Scientist: The target is a PepSY domain-containing protein from Sphingomonas: MNFDRAGWAAERGNYDGESRRGGMVAQLDDAGITVGAARETVRSLLGEPDSTGPAADIYFLGRSATGPSFETYRIDYDSAGKVRAARVQRS

The starting binder is a nanobody: QVQLVESGGGSVQAGGSLRLSCAASGSIFSIYTMAWFRQAPGKGREGVAVIGSGTYYADAVKGRFTISQDNAKNTLYLQMNSLKPEDTAMYYCAAGQIRPPGPILLHSEFYHYWGQGTQVTVSS

How does it sit?

Colleague: The structures and outcomes here are all model predictions, untested by experiment. Numbering is sequential along each chain, with no antibody scheme. The binder meets the target through CDR3, where Gln97 and Arg99 pair backbone to backbone with target strand residues Thr52 and Asp50. Its Pro100 and Pro101 rest on target Tyr15, while its Ile104, His107, Glu109 and Phe110 gather around target Phe70. Binder His112 and Tyr113 lie along the target's stretch from Ser51 to Ile58.

Scientist: Do E109S and F110K together reduce the binder's affinity?

Colleague: Yes, predicted affinity falls sharply. Binder Glu109 touches target Phe70, and binder Phe110 nestles against target Ser51, Ile58, Phe70 and Thr72. The variant cannot be placed reliably. Putting charged lysine on that largely nonpolar patch is a plausible cause, though the serine may contribute.

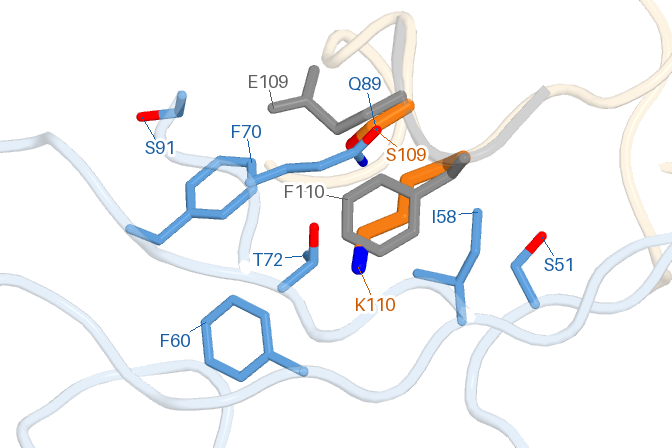
F110K and E109S are laid onto the parent's pose near target Ile58, Phe70 and Thr72, with old side chains gray, new ones orange and target residues blue. Dashes in these pictures mark polar contacts in a single prediction; a bond that most other predictions lack is treated as absent in the text.

Scientist: Should I104K with H112G be considered a gain-of-binding variant?

Colleague: No, it is predicted to lose much of its binding. Binder Ile104 lies on target Phe60 and Phe70, and binder His112 hydrogen-bonds to target Ser51. Lysine would bring charge to those aromatic rings, and glycine removes the histidine side chain entirely. Either could explain why no dependable binding arrangement emerges.

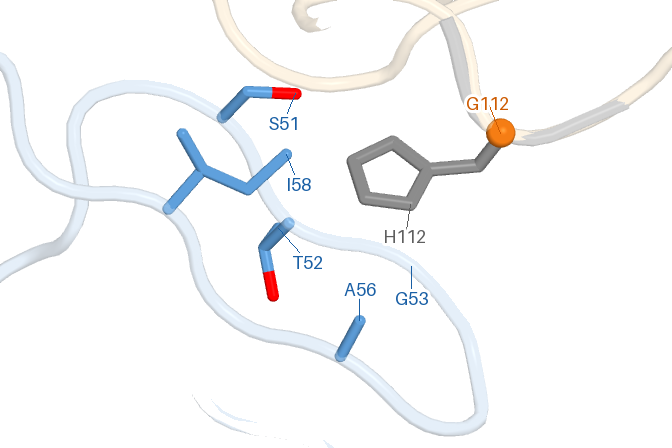
H112G is laid onto the parent's pose beside target Ser51, Thr52 and Ile58.

Scientist: Can you tell me whether I98R improves or worsens binding?

Colleague: It greatly worsens modelled binding. Binder Ile98 only grazes target Asp50 and Ser51, yet arginine leaves the complex uncertain. The contacts don't explain this; perhaps isoleucine supports the loop's shape.

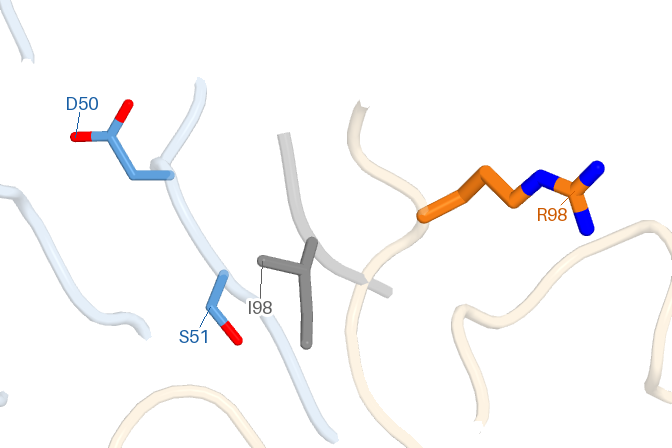
I98R is laid onto the parent's pose near target Asp50 and Ser51.

Scientist: Does P100R with E109D reduce affinity?

Colleague: Yes, the computed drop is large. Binder Pro100 sits against target Tyr15 and Asp50, and binder Glu109 against target Phe70, but the variant has no trustworthy placement. Arginine may loosen a bend that proline holds, while aspartate keeps the negative charge with less reach.

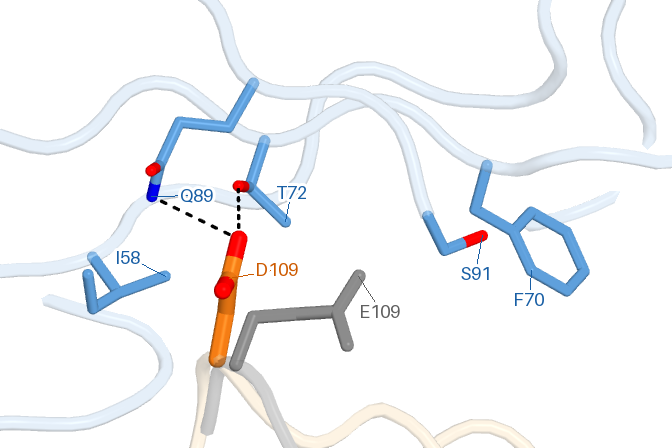
E109D is shown with target Phe70, Thr72 and Gln89.

Scientist: Would E109Q count as a gain of binding?

Colleague: Yes, it is predicted to gain binding, and it becomes the parent sequence. Binder Gln109 keeps the contact with target Phe70 and adds a hydrogen bond to target Thr72. Glutamine has glutamate's length, but its neutral amide can donate hydrogen bonds and is probably easier to tuck beside an aromatic ring.

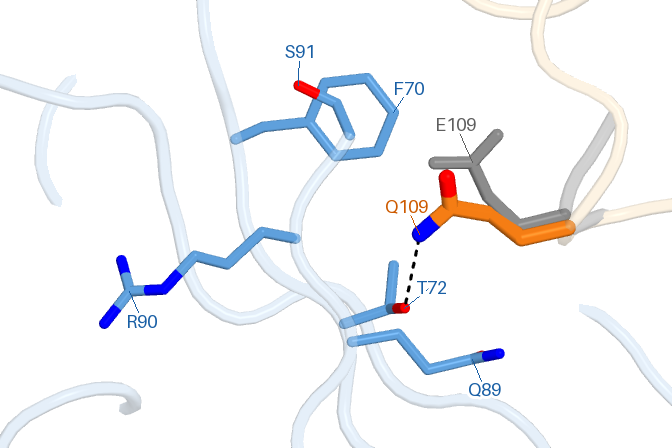
E109Q is shown with target Phe70, Thr72 and Gln89.

Scientist: Do P100E and H112L improve or worsen binding?

Colleague: They worsen it severely in the prediction. Binder His112 hydrogen-bonds to target Ser51 and the Thr52 backbone, which leucine's side chain cannot do. Glutamate replacing binder Pro100 would also put an acid near target Asp50. With no reliable structure for the variant, both remain suspects.

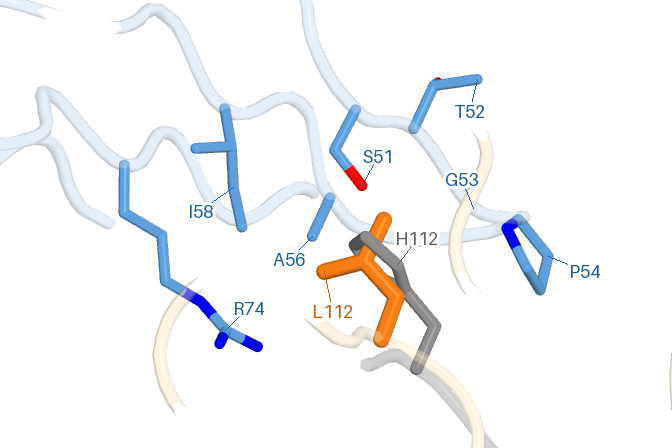
H112L is shown with target Ser51, Thr52, Ala56 and Ile58.

Scientist: Does F110T with Y113H lower affinity?

Colleague: Yes, expected affinity is far lower. Threonine is probably too small to cover the target patch around Phe70 and Thr72 as binder Phe110 does, and histidine offers target Pro54 a smaller ring than binder Tyr113. Where the variant would sit is unclear.

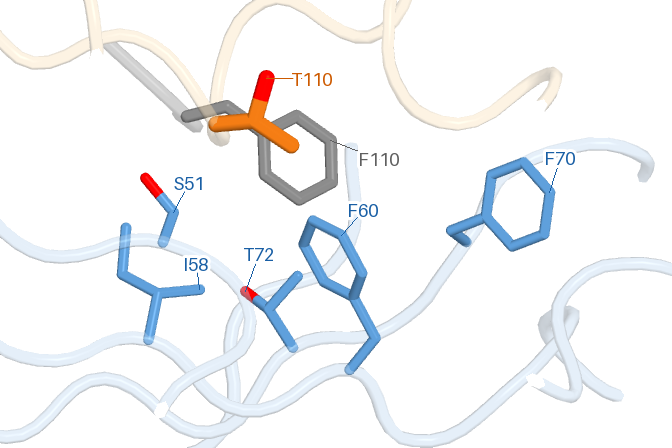
F110T is shown with target Ser51, Ile58, Phe70 and Thr72.

Scientist: Is R99K with I104L a gain-of-binding variant?

Colleague: Yes, it gains modelled binding, and both edits join E109Q in the parent sequence. Binder Lys99 keeps arginine's backbone pairing and packing with target Asp50. Binder Leu104 retains target Phe60 and Phe70 and also reaches Tyr15. Leucine branches farther from the backbone, which may suit this aromatic cluster, but the round doesn't separate the edits.

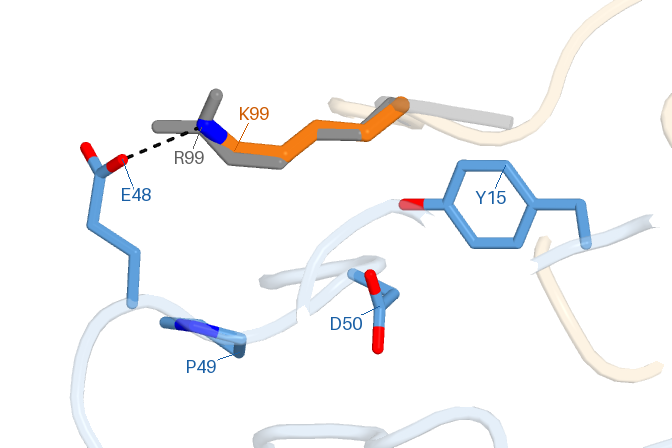
R99K is shown with target Tyr15, Glu48 and Asp50.

Scientist: Can you tell me whether K99Y with L104Y helps or hurts?

Colleague: It hurts predicted binding. Binder Tyr99 meets target Asp50 just as lysine does. Binder Tyr104 keeps leucine's partners, adding contact with target Arg63 and a hydrogen bond to the target's Tyr15 backbone. Those additions don't account for a loss; accommodating the larger rings may carry a cost.

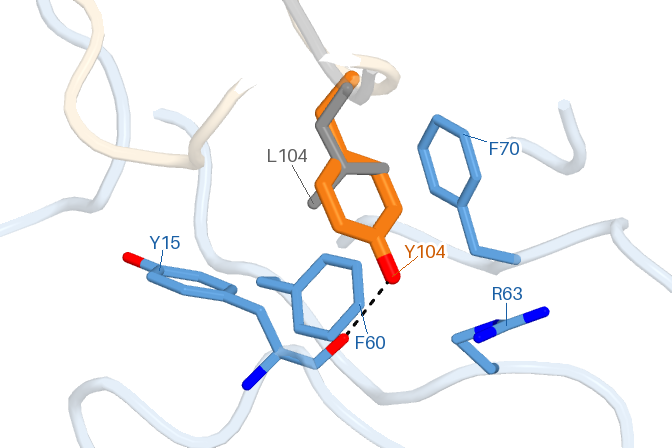
L104Y is shown with target Tyr15, Phe60, Arg63 and Phe70.

Scientist: Does I98V reduce affinity?

Colleague: Yes, it reduces computed affinity. Binder Val98 skims target Asp50 and Ser51 just as isoleucine does, so the contacts offer no explanation. Isoleucine's extra carbon might help packing within the binder.

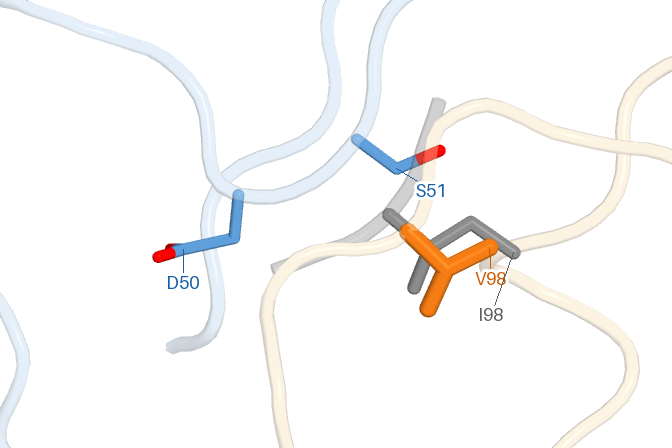
I98V is shown with target Asp50 and Ser51.

Scientist: Should I98T with P101F be considered a gain?

Colleague: No, a large loss of binding is predicted. Binder Thr98 stays at the fringe of the interface, and binder Phe101 keeps proline's contact with target Tyr15 while adding Asp50. Nothing visibly lost explains it. Polarity at 98 or losing proline's rigidity might unsettle the loop.

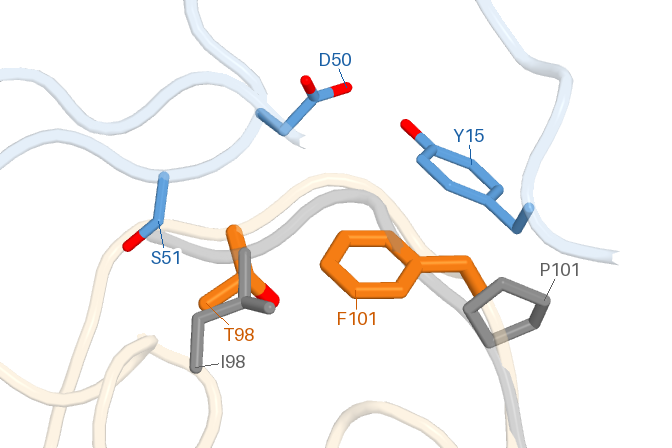
P101F and I98T are shown with target Tyr15, Asp50 and Ser51.

Scientist: Does F110L with Y113E improve or worsen binding?

Colleague: It is expected to worsen it greatly. Binder Leu110 keeps the backbone hydrogen bond to target Ser51, but its packing shrinks to Phe70 alone, giving up Ser51, Ile58 and Thr72. Binder Glu113 hardly reaches target Pro54, where tyrosine rests. Elsewhere, binder Gln97 loses its backbone bond to target Ser51, and binder Gln109 picks up target Ser91. The rings seem to provide coverage these replacements lack.

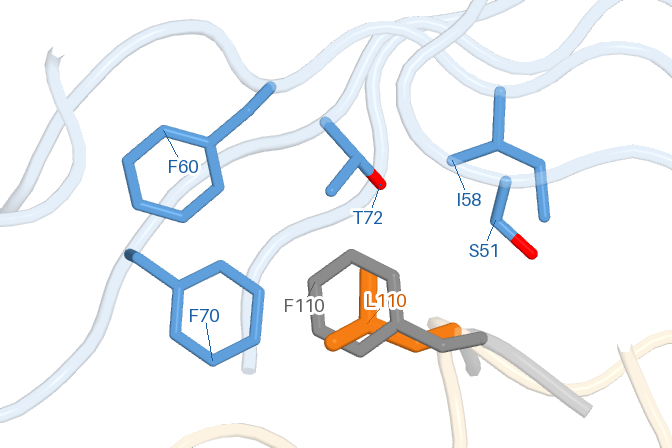
F110L is shown with target Ser51, Ile58, Phe70 and Thr72.

Scientist: Do L104I and Y113N reduce affinity?

Colleague: Yes, predicted affinity drops steeply. Back at isoleucine, binder position 104 holds target Tyr15 and Phe60 but lets go of Phe70. Binder Asn113 loses target Pro54 and finds no lasting partner, and binder Gln97 again loses its bond to target Ser51. Since earlier parent sequences tolerate Ile104, I suspect the missing tyrosine, although it isn't isolated.

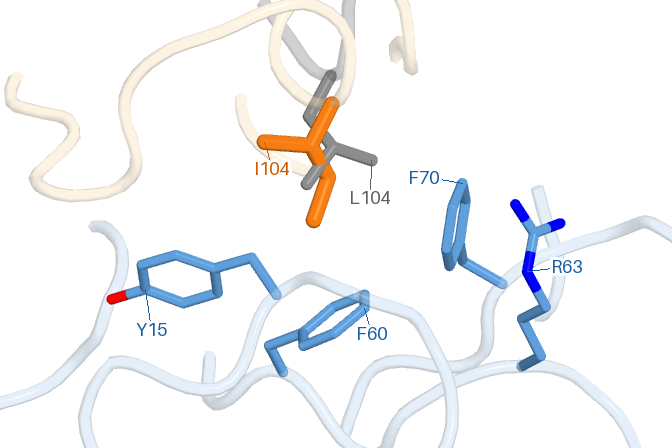
L104I is shown with target Tyr15, Phe60 and Phe70.

Scientist: Would K99I with F110W count as gaining binding?

Colleague: No, it loses heavily in the prediction, and no convincing complex forms. Tryptophan may be too bulky for binder Phe110's place among target Ile58, Phe70 and Thr72. Isoleucine also removes binder Lys99's positive charge beside target Asp50, so either edit could be responsible.

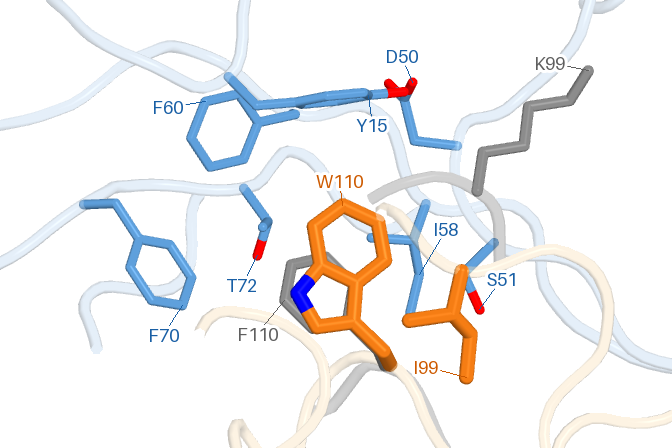
F110W and K99I are laid onto the parent's pose near target Asp50, Ile58, Phe70 and Thr72.

Scientist: Is binding better or worse with K99F and L104F?

Colleague: Far worse, as modelled. Binder Phe99 preserves the contacts with target Asp50, and binder Phe104 adds target Arg63 to leucine's partners, so the contacts leave the loss unexplained. As with the tyrosine pair, losing the charge at 99 or crowding 104 could matter.

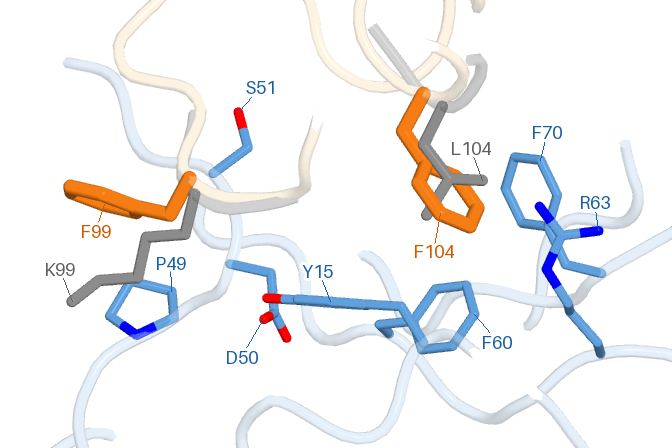
L104F and K99F are shown with target Tyr15, Asp50, Phe60, Arg63 and Phe70.

Scientist: Does Q97G with P100L reduce affinity?

Colleague: No, it raises predicted affinity, and both edits enter the parent sequence. Binder Gly97 keeps the backbone pairing with target Thr52, though it gives up packing there and the bond to Ser51. Binder Leu100 takes proline's place against target Tyr15 and Asp50. Between them, binder Lys99 gains a backbone hydrogen bond to target Tyr15 and stops packing against Asp50. Both edits free the backbone, which may let the loop settle more comfortably, but neither can be credited alone.

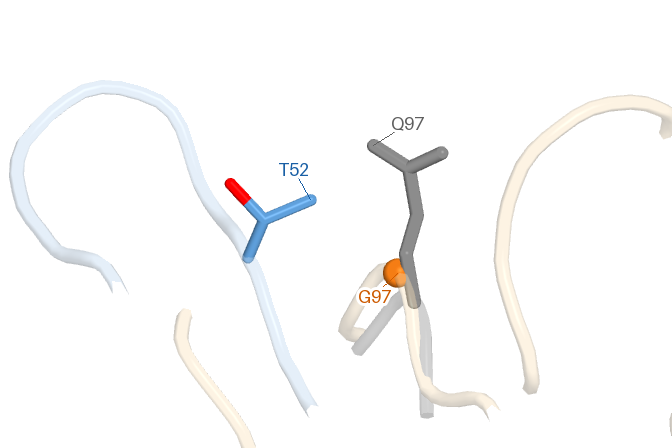
Q97G is shown with target Thr52.

Scientist: Which design is best overall?

Colleague: The one carrying Q97G, R99K, P100L, I104L and E109Q, which has a confidently modelled interface and is predicted to bind far better than the start: QVQLVESGGGSVQAGGSLRLSCAASGSIFSIYTMAWFRQAPGKGREGVAVIGSGTYYADAVKGRFTISQDNAKNTLYLQMNSLKPEDTAMYYCAAGGIKLPGPLLLHSQFYHYWGQGTQVTVSS

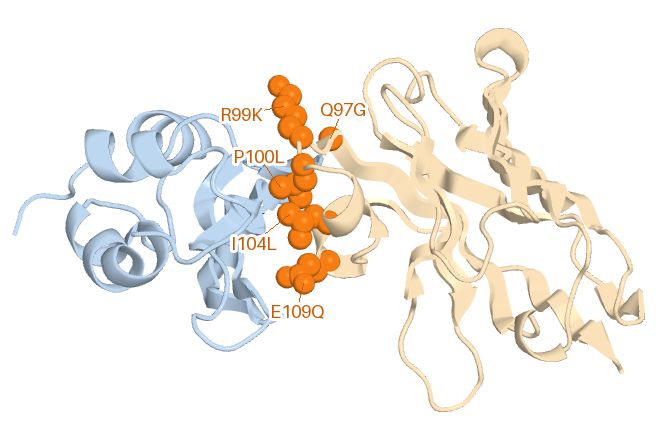
The final complex is shown with the target pale blue, the binder pale orange and side chains that differ from the start as orange spheres.

Scientist: So what does this target want from a binder?

Colleague: The predictions favor a CDR3 that pairs its backbone with target Asp50 and Thr52 and covers the target's Tyr15, Phe60 and Phe70. On the binder, they favor glycine at 97 together with leucine at 100, and lysine at 99 together with medium-sized, aliphatic leucine at 104. That lysine forms a salt bridge with target Glu48 in the final model. The clearest single gain is a neutral amide at 109, hydrogen-bonding to target Thr72.

They also favor keeping binder Ile98, despite its scant contact, along with Pro101, Phe110 on the nonpolar patch, hydrogen-bonding His112, and Tyr113's ring against target Pro54. Apart from Ile98, that evidence comes from paired edits. They argue against aromatic rings at both 99 and 104, charged residues at 100, 104 or 110, and shrinking or enlarging Phe110, and they show that added contacts alone need not improve predicted binding.